The target is a DUF2564 family protein from Bacillales.

Target sequence: MTRHYESSQRTNSTVDQAEDSVTRLHNAVTQAMSHPTEAMLRQAENSLEHAEEAVRHAPEGSIGGQGVDLAEDMLQDEKERLARLRQMHGTD

Starting binder, a nanobody numbered sequentially along its chain: QLQLVESGGGLVQAGGSLRLSCTASGSAKRMGWFRQGPGKEREFVAVINGDTGRLYYVDSVKGRFTISRDNAKNTLYLQMNSLKSEDTAVYYCAAFNGPRIRQAYWGKGTRVTVSS

Computed backbone of the complex, before any changes:
């Protein structure tokens, strides 16, 4: 009688996950800059790993590319920030 | 509150060129262009990081469109060459304040119509 219709999955869900992961990374790096402890640096490094994975899995080249490239740019900025922080505090 | 004002839209024949401008009331690290064609969702066109110069384009405009920015004038440009009918859309300037895409500031848009 009644048919259940699944709509197309929005491509925004993977982009939203990438954006959220880079946002979490930004916050973690900011915290580590304020309180540069080994624990905070490790938390920022873990957040970087998650953000890199999330951006890698976000759709590329799709029509609408709704901020995949913005998330990529944000990721690159945070990698540079964390690299500078590592230099200052010698974790590697 | 960041305000964005686009200009430069108009009617142009296929194969032609058009340059869009967007003047911002303040600075933002990342600014970009999006577009919305008739009956379509808004789609990404290009973004530039004003601090690093990194650029990103949607594949369909690579080699035809050039995004650039004059940080001193808080002005974003989109040079559009080799225009096609599928480029017909309202073009929106966007500025990204902080790390969240959802908190972007948007202009009201400028209409580009490409006739065959």
């Amino acid at each position: 009688m009644t048919r259940h219709y699944e709509s197309s999955q929005r491509t925004n869900s993977t982009v939203d996950q990438a954006e959220d992961s880079v946002t979490r990374l930004h916050n973690a790096v900011t915290q580590a800059m304020s309180h540069p402890t080994e624990a905070m640096l490790r938390q920022a490094e873990n957040s970087l790993e998650h953000a890199e994975e999330a951006v890698r899995h976000a759709p590329e080249g799709s029509i609408g590319g709704q901020g995949v490239d913005l998330a990529e740019d944000m990721l690159q900025d945070e990698k540079e920030r964390l690299a500078r922080l590592r230099q200052m505090h010698g974790t590697d | 509150q960041l305000q964005l004002v686009e200009s430069g839209g108009g009617l142009v024949q296929a194969g032609g060129s058009l340059r869009l401008s967007c003047t911002a009331s303040g600075s933002a690290k990342r600014m970009g262009w999006f577009r919305q064609g008739p009956g379509k969702e808004r789609e990404f066109v290009a973004v530039i990081n004003g601090d690093t110069g990194r650029l990103y384009y949607v594949d369909s405009v690579k080699g035809r469109f050039t995004i650039s920015r004059d940080n001193a004038k808080n002005t974003l440009y989109l040079q559009m060459n080799s225009l096609k009918s599928e480029d017909t859309a309202v073009y929106y300037c966007a500025a990204f304040n902080g790390p969240r895409i959802r908190q972007a500031y948007w202009g009201k848009g400028t209409r580009v119509t490409v006739s065959s």

All structures and effects on binding described here are computed by a model, not measured.

## Mutant 1: R100N + I101P

In the starting binder, R100 grazes target E19 and I101 rests on target G67. With R100N + I101P, predicted target engagement is reduced. P101 lies against target E19, L70 and M74, while N100 only brushes target T23 and M74. Removing a positive charge near an acidic residue may outweigh the proline's added packing. The starting design remains the parent sequence.

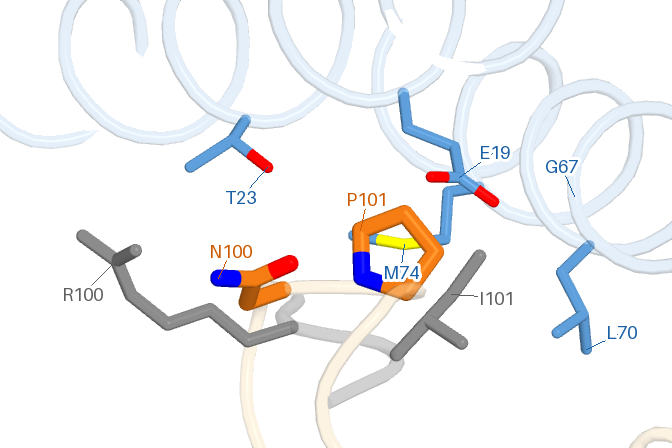
R100N + I101P near target E19, T23, G67, L70 and M74, with old side chains gray, new ones orange and target residues blue. Only one of the repeated predictions is pictured each time, with dashes for its possible hydrogen bonds; a bond that most other predictions lack is treated as absent in the text.

## Mutant 2: R30Y + R100N

Binder R30 forms salt bridges with target D73 and D77 and lies across L70 and M74; binder R100 skims target E19. In silico, R30Y + R100N should lower affinity. In a shifted pose, Y30 hydrogen-bonds to target D73 and touches M74, N100 meets target T23, and binder N49 loses its hydrogen bond to target D77. Both mutants so far share R100N, which makes it a suspect, although it is not tested alone.

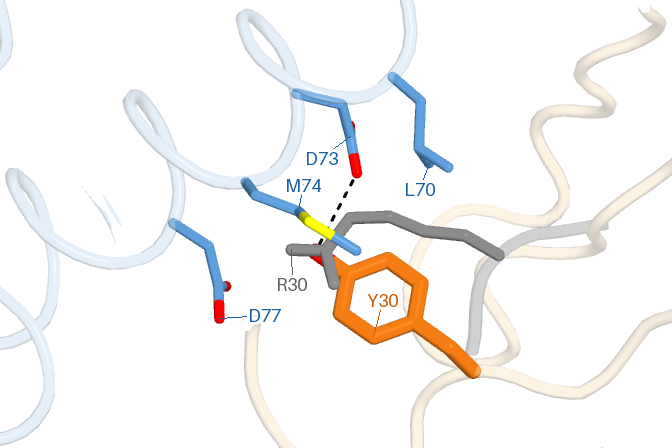
R30Y beside target L70, D73, M74 and D77.

## Mutant 3: R54K + R102K

Binder R54 pairs with target D73, D77 and E80, hydrogen-bonds to the D73 backbone and leans on Q76. Binder R102 just reaches target E19. With R54K + R102K, the predicted verdict is severe impairment, and the binder cannot be placed reliably. Both charges are conserved, so arginine's reach and broad hydrogen-bonding head may matter at one or both sites.

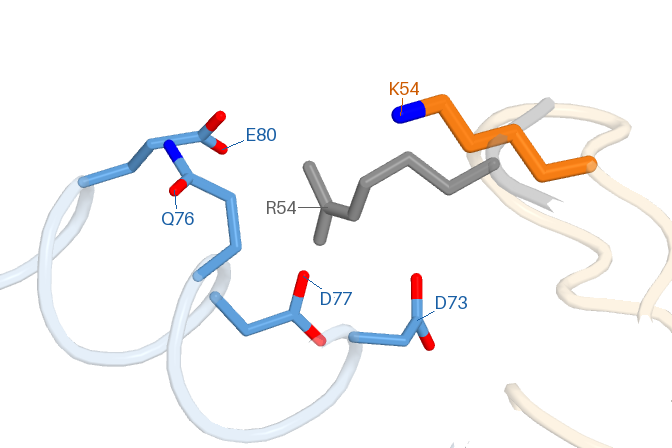
R54K with target D73, Q76, D77 and E80.

## Mutant 4: K29L + G98T

Binder K29 forms a salt bridge with target D77, while binder G98 has no stable partner. K29L + G98T makes for a better predicted binder and becomes the parent sequence. L29 rests against target R81, and T98 against target T23 and H26. As the pose moves, binder R30 trades its bridge to target D73 for one to E78 and approaches the like-charged R81. Added packing plausibly repays the lost lysine bridge, though neither mutation can be credited alone.

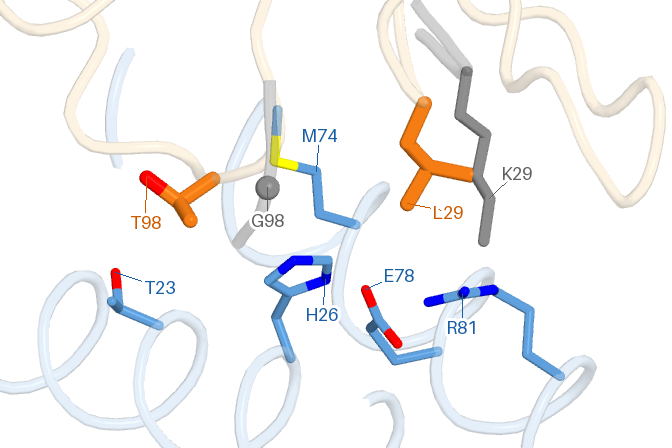
K29L + G98T near target T23, H26 and R81, with the old binder overlaid on the new pose.

## Mutant 5: N97D + P99G

Binder N97 now touches target H26, and binder P99 nestles among target E19, V22, A71 and M74. After N97D + P99G, modelled binding deteriorates sharply, leaving no dependable pose. Glycine gives up proline's packing surface and backbone restraint, while aspartate brings negative charge toward an acidic target. Either could be responsible.

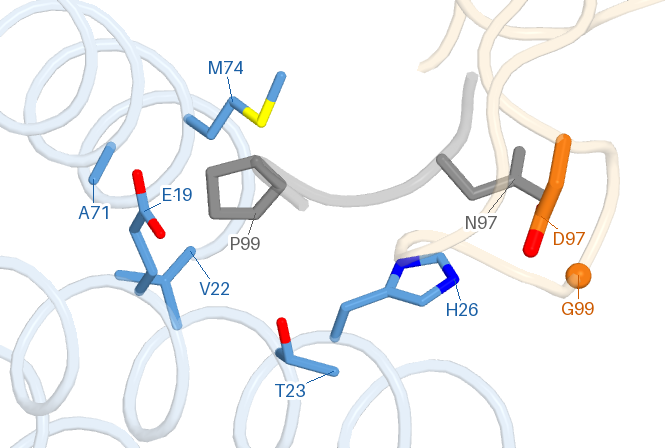
N97D + P99G overlaid on the earlier pose, near target E19, V22, H26, A71 and M74.

## Mutant 6: T52V + Y56F

Binder T52 hydrogen-bonds to target D77 and touches E80; binder Y56 covers target D69, L70 and D73. The computed effect of T52V + Y56F is weaker engagement than the parent sequence shows. F56 keeps the same neighbors, but V52 only skirts target D77, E80, R81 and R84. Valine cannot replace threonine's hydrogen bond, a possible cause, and binder L29 and T98 also lose some packing.

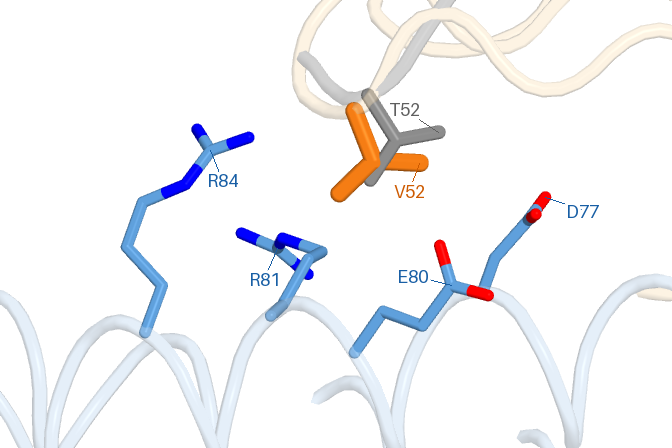
T52V facing target D77, E80, R81 and R84.

## Mutant 7: L29G + P99F

Binder L29 leans on target R81, and binder P99 occupies the patch around target V22 and M74. In silico, L29G + P99F should lower affinity greatly. No trustworthy arrangement emerges. Phenylalanine may be too bulky for the proline's niche, while glycine strips away the leucine's contact and may loosen its loop.

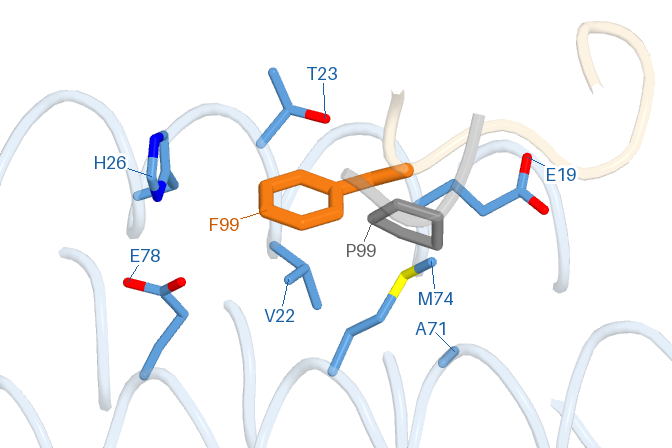
P99F among target E19, V22, A71 and M74.

## Mutant 8: T98P + P99G

Binder T98 lies on target T23 and H26, next to binder P99 on target V22 and M74. If T98P + P99G is introduced, binding is expected to be badly impaired. The model finds no convincing pose. A proline one position earlier apparently cannot stand in for P99, perhaps because it bends the loop at a different point.

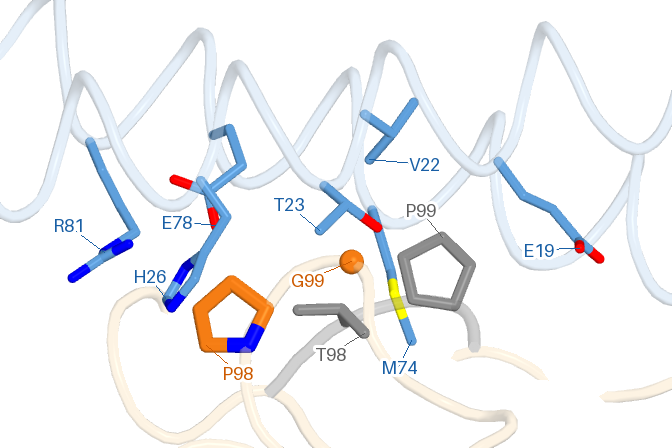
T98P + P99G overlaid on the earlier pose, near target V22, T23, H26 and M74.

## Mutant 9: T52S + F96W

Binder T52 hydrogen-bonds to target D77, and binder F96 contacts target M74. T52S + F96W makes for a far worse predicted binder, whose placement is uncertain. Serine retains a hydroxyl, so crowding by the larger tryptophan is a reasonable guess, but the loss of threonine's methyl group could also matter.

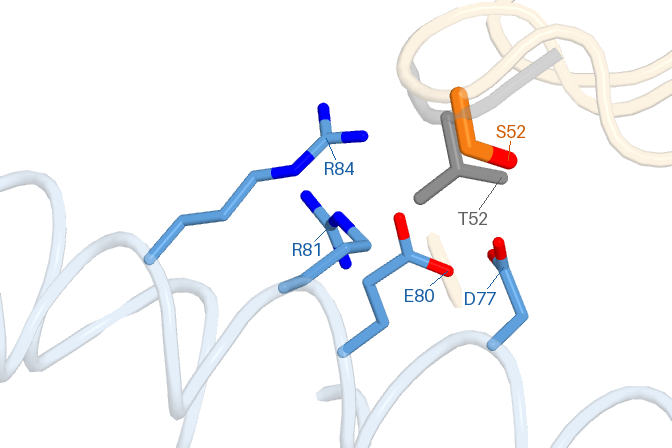
T52S overlaid on the earlier pose, beside target D77, E80, R81 and R84.

## Mutant 10: T52K + Y56S

Binder T52 sits against target D77 and E80, and binder Y56 against target D69, L70 and D73. After T52K + Y56S, computed binding deteriorates steeply, and no pose can be trusted. Lysine's charge might suit the nearby acids, but its long chain could also meet target R81 and R84. Serine meanwhile removes most of the tyrosine's packing surface.

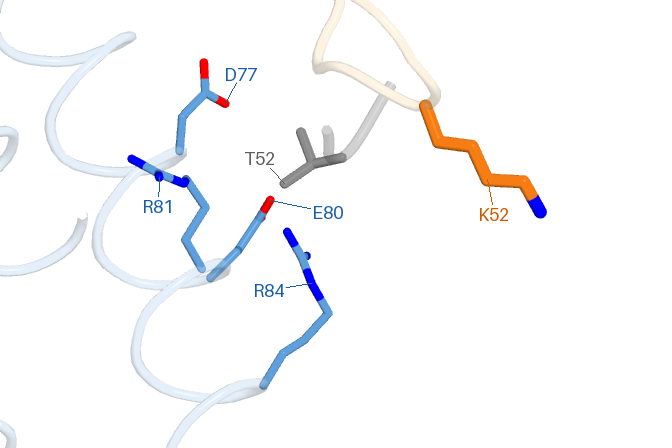
T52K near target D77, E80, R81 and R84.

## Mutant 11: R30K + Y56T

Binder R30 bridges target D77 and E78 and touches M74, while binder Y56 spans target D69, L70 and D73. With R30K + Y56T, predicted engagement is comparable to that of the parent sequence, which is retained. The pose adjusts so that K30 bridges target D73 and D77 and T56 hydrogen-bonds to D73. New polar contacts seem to offset lost packing, so a ring at binder position 56 appears dispensable here.

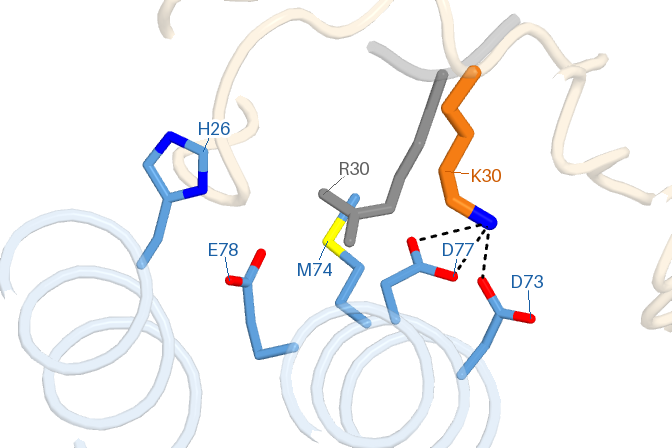
R30K with target D73, M74, D77 and E78.

## Mutant 12: L29G + R100S

Binder L29 contacts target R81, and binder R100 forms a salt bridge with target D20. In silico, L29G + R100S should weaken affinity drastically. The complex has no well-defined pose. Serine cannot supply the ion pair, and glycine again removes the leucine's packing; their shares of the loss cannot be separated.

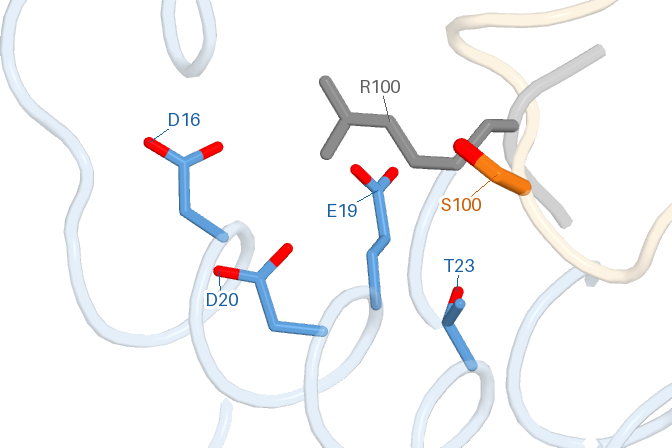
R100S near target D16, E19, D20 and T23.

## Mutant 13: R30Y + I101P

Binder R30 pairs with target D77 and E78 but lies close to the positive R81; binder I101 grazes target L70. With R30Y + I101P, the predicted verdict is improvement, and this mutant becomes the parent sequence. In a shifted pose, Y30 lies on target M74 and hydrogen-bonds to D77, while P101 fits against target E19, L70 and M74. Binder N49 regains its bond to target D77, and binder R54 its bridge to target E80.

Closer packing and relief of charge repulsion may both contribute. Each mutation fares poorly earlier alongside R100N, which suggests that R100N is the liability there, although the parent sequence also differs.

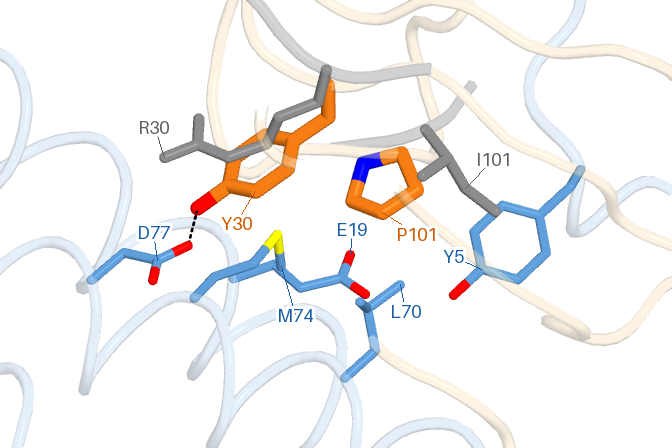
R30Y + I101P near target E19, L70, M74 and D77, with the old binder overlaid on the new pose.

## Mutant 14: L29A + N49Y

Binder L29 now rests on target H26, and binder N49 hydrogen-bonds to target D77. L29A + N49Y is expected to make a much worse binder. No reliable complex forms in the model. Tyrosine may not fit where the compact asparagine sits, and alanine may be too short to reach the histidine.

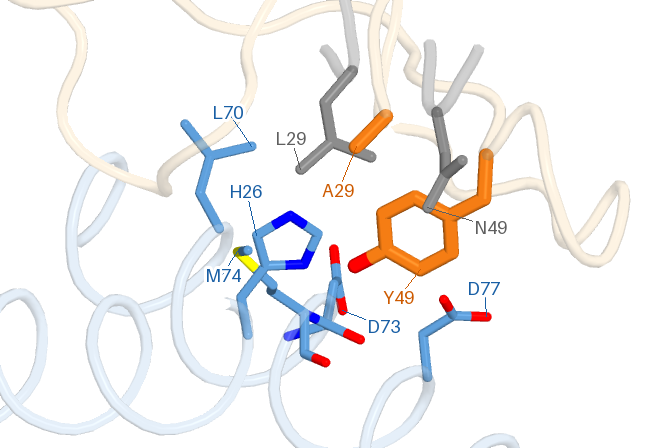
L29A + N49Y with target H26, L70, D73, M74 and D77.

## Mutant 15: P101I + Q103L

Binder P101 contacts target E19, L70 and M74, while binder Q103 skims target H4. After P101I + Q103L, modelled binding deteriorates greatly. The pose moves, I101 only brushes target E19 and L70, and L103 finds no lasting partner. Binder R102 also loses its packing against target D16 and its bridge to E19. The proline may both fill space and orient the adjacent arginine, though Q103L could share the blame.

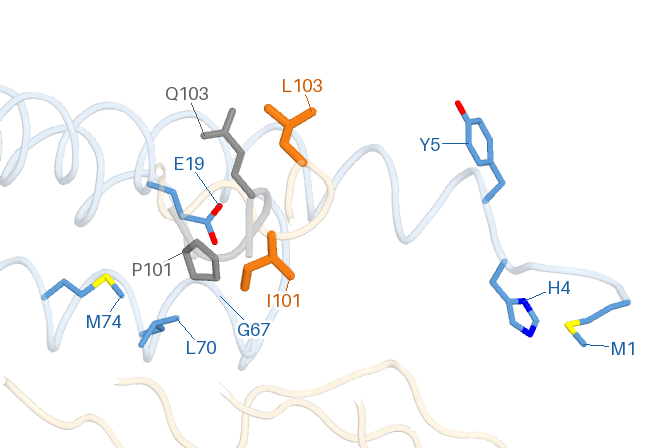
P101I + Q103L near target H4, E19, L70 and M74.

## Mutant 16: N97G + P99F

Binder N97 lightly touches target H26, and binder P99 sits among target V22, T23, H26 and M74. With N97G + P99F, computed engagement is sharply reduced. G97 grazes target T23, and F99 holds no steady contact. In the altered pose, binder Y30 and N49 lose their bonds to target D77. A poorly fitting, more flexible loop seems to disturb other parts of the interface too.

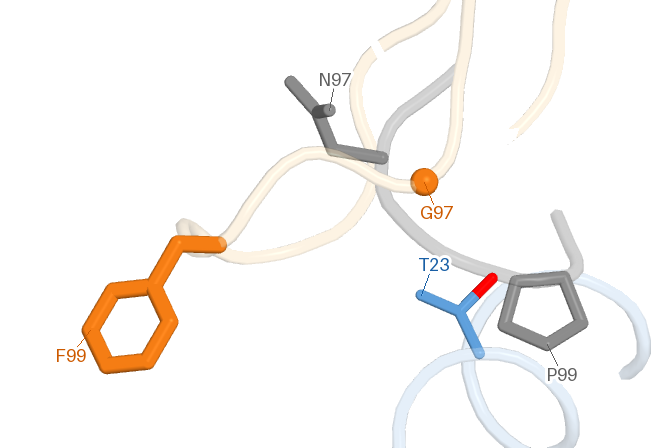
N97G + P99F near target T23, with the old binder overlaid on the new pose.

## Mutant 17: P99S + R100H

Binder P99 fills the niche by target V22 and M74, while binder R100 bridges target D20 and lies along T23. In silico, P99S + R100H should lower affinity substantially. Neither new residue keeps hold of the target, the pose shifts, and binder Y30 and N49 again lose their bonds to target D77. The likely cause is the combined loss of a rigid packing residue and a dependable positive charge.

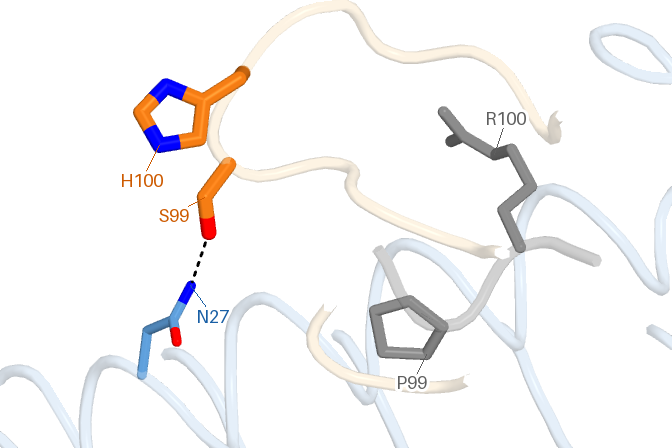
P99S + R100H near target N27, with the old binder overlaid on the new pose.

## What the predictions favor

The best design is mutant 13, which carries K29L + R30Y + G98T + I101P. It is predicted to bind far better than the start, with a confidently modelled interface.

Final sequence: QLQLVESGGGLVQAGGSLRLSCTASGSALYMGWFRQGPGKEREFVAVINGDTGRLYYVDSVKGRFTISRDNAKNTLYLQMNSLKSEDTAVYYCAAFNTPRPRQAYWGKGTRVTVSS

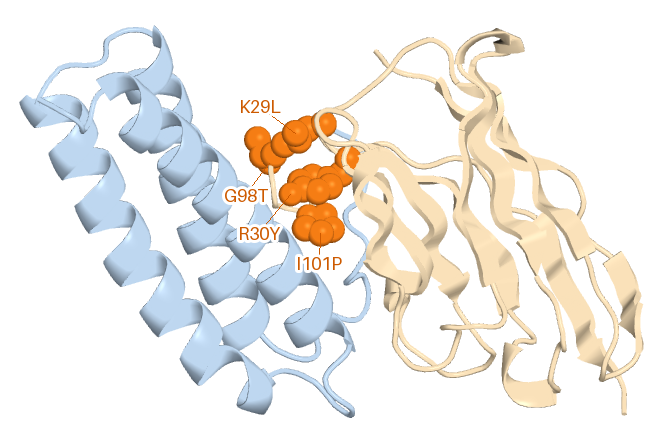
The whole final complex, with the target pale blue, the binder pale orange and the side chains of K29L + R30Y + G98T + I101P as orange spheres.

The predictions favor close packing on the target's helices, flanked by partners for its acidic residues. Binder P99 and P101 supply compact, rigid surfaces around target V22, L70 and M74, and binder F34, F44 and V47 add hydrophobic cover for L70. Binder L29 and T98 extend the packing to target H26 and T23.

On one flank, the long, positive side chains of binder R100 and R102 meet target D16, E19 and D20. On the other, binder R54 pairs with target E80, while neutral hydrogen-bond donors, binder Y30, N49 and Y56, serve target D77.

The predictions disfavor replacing binder P99, undoing P101, exchanging the arginines at 54, 100 and 102, shrinking L29, substituting T52, or enlarging N49 and F96. Each warning rests on paired mutations, and the best supported concerns P99: every mutant that replaces it is predicted to bind far worse.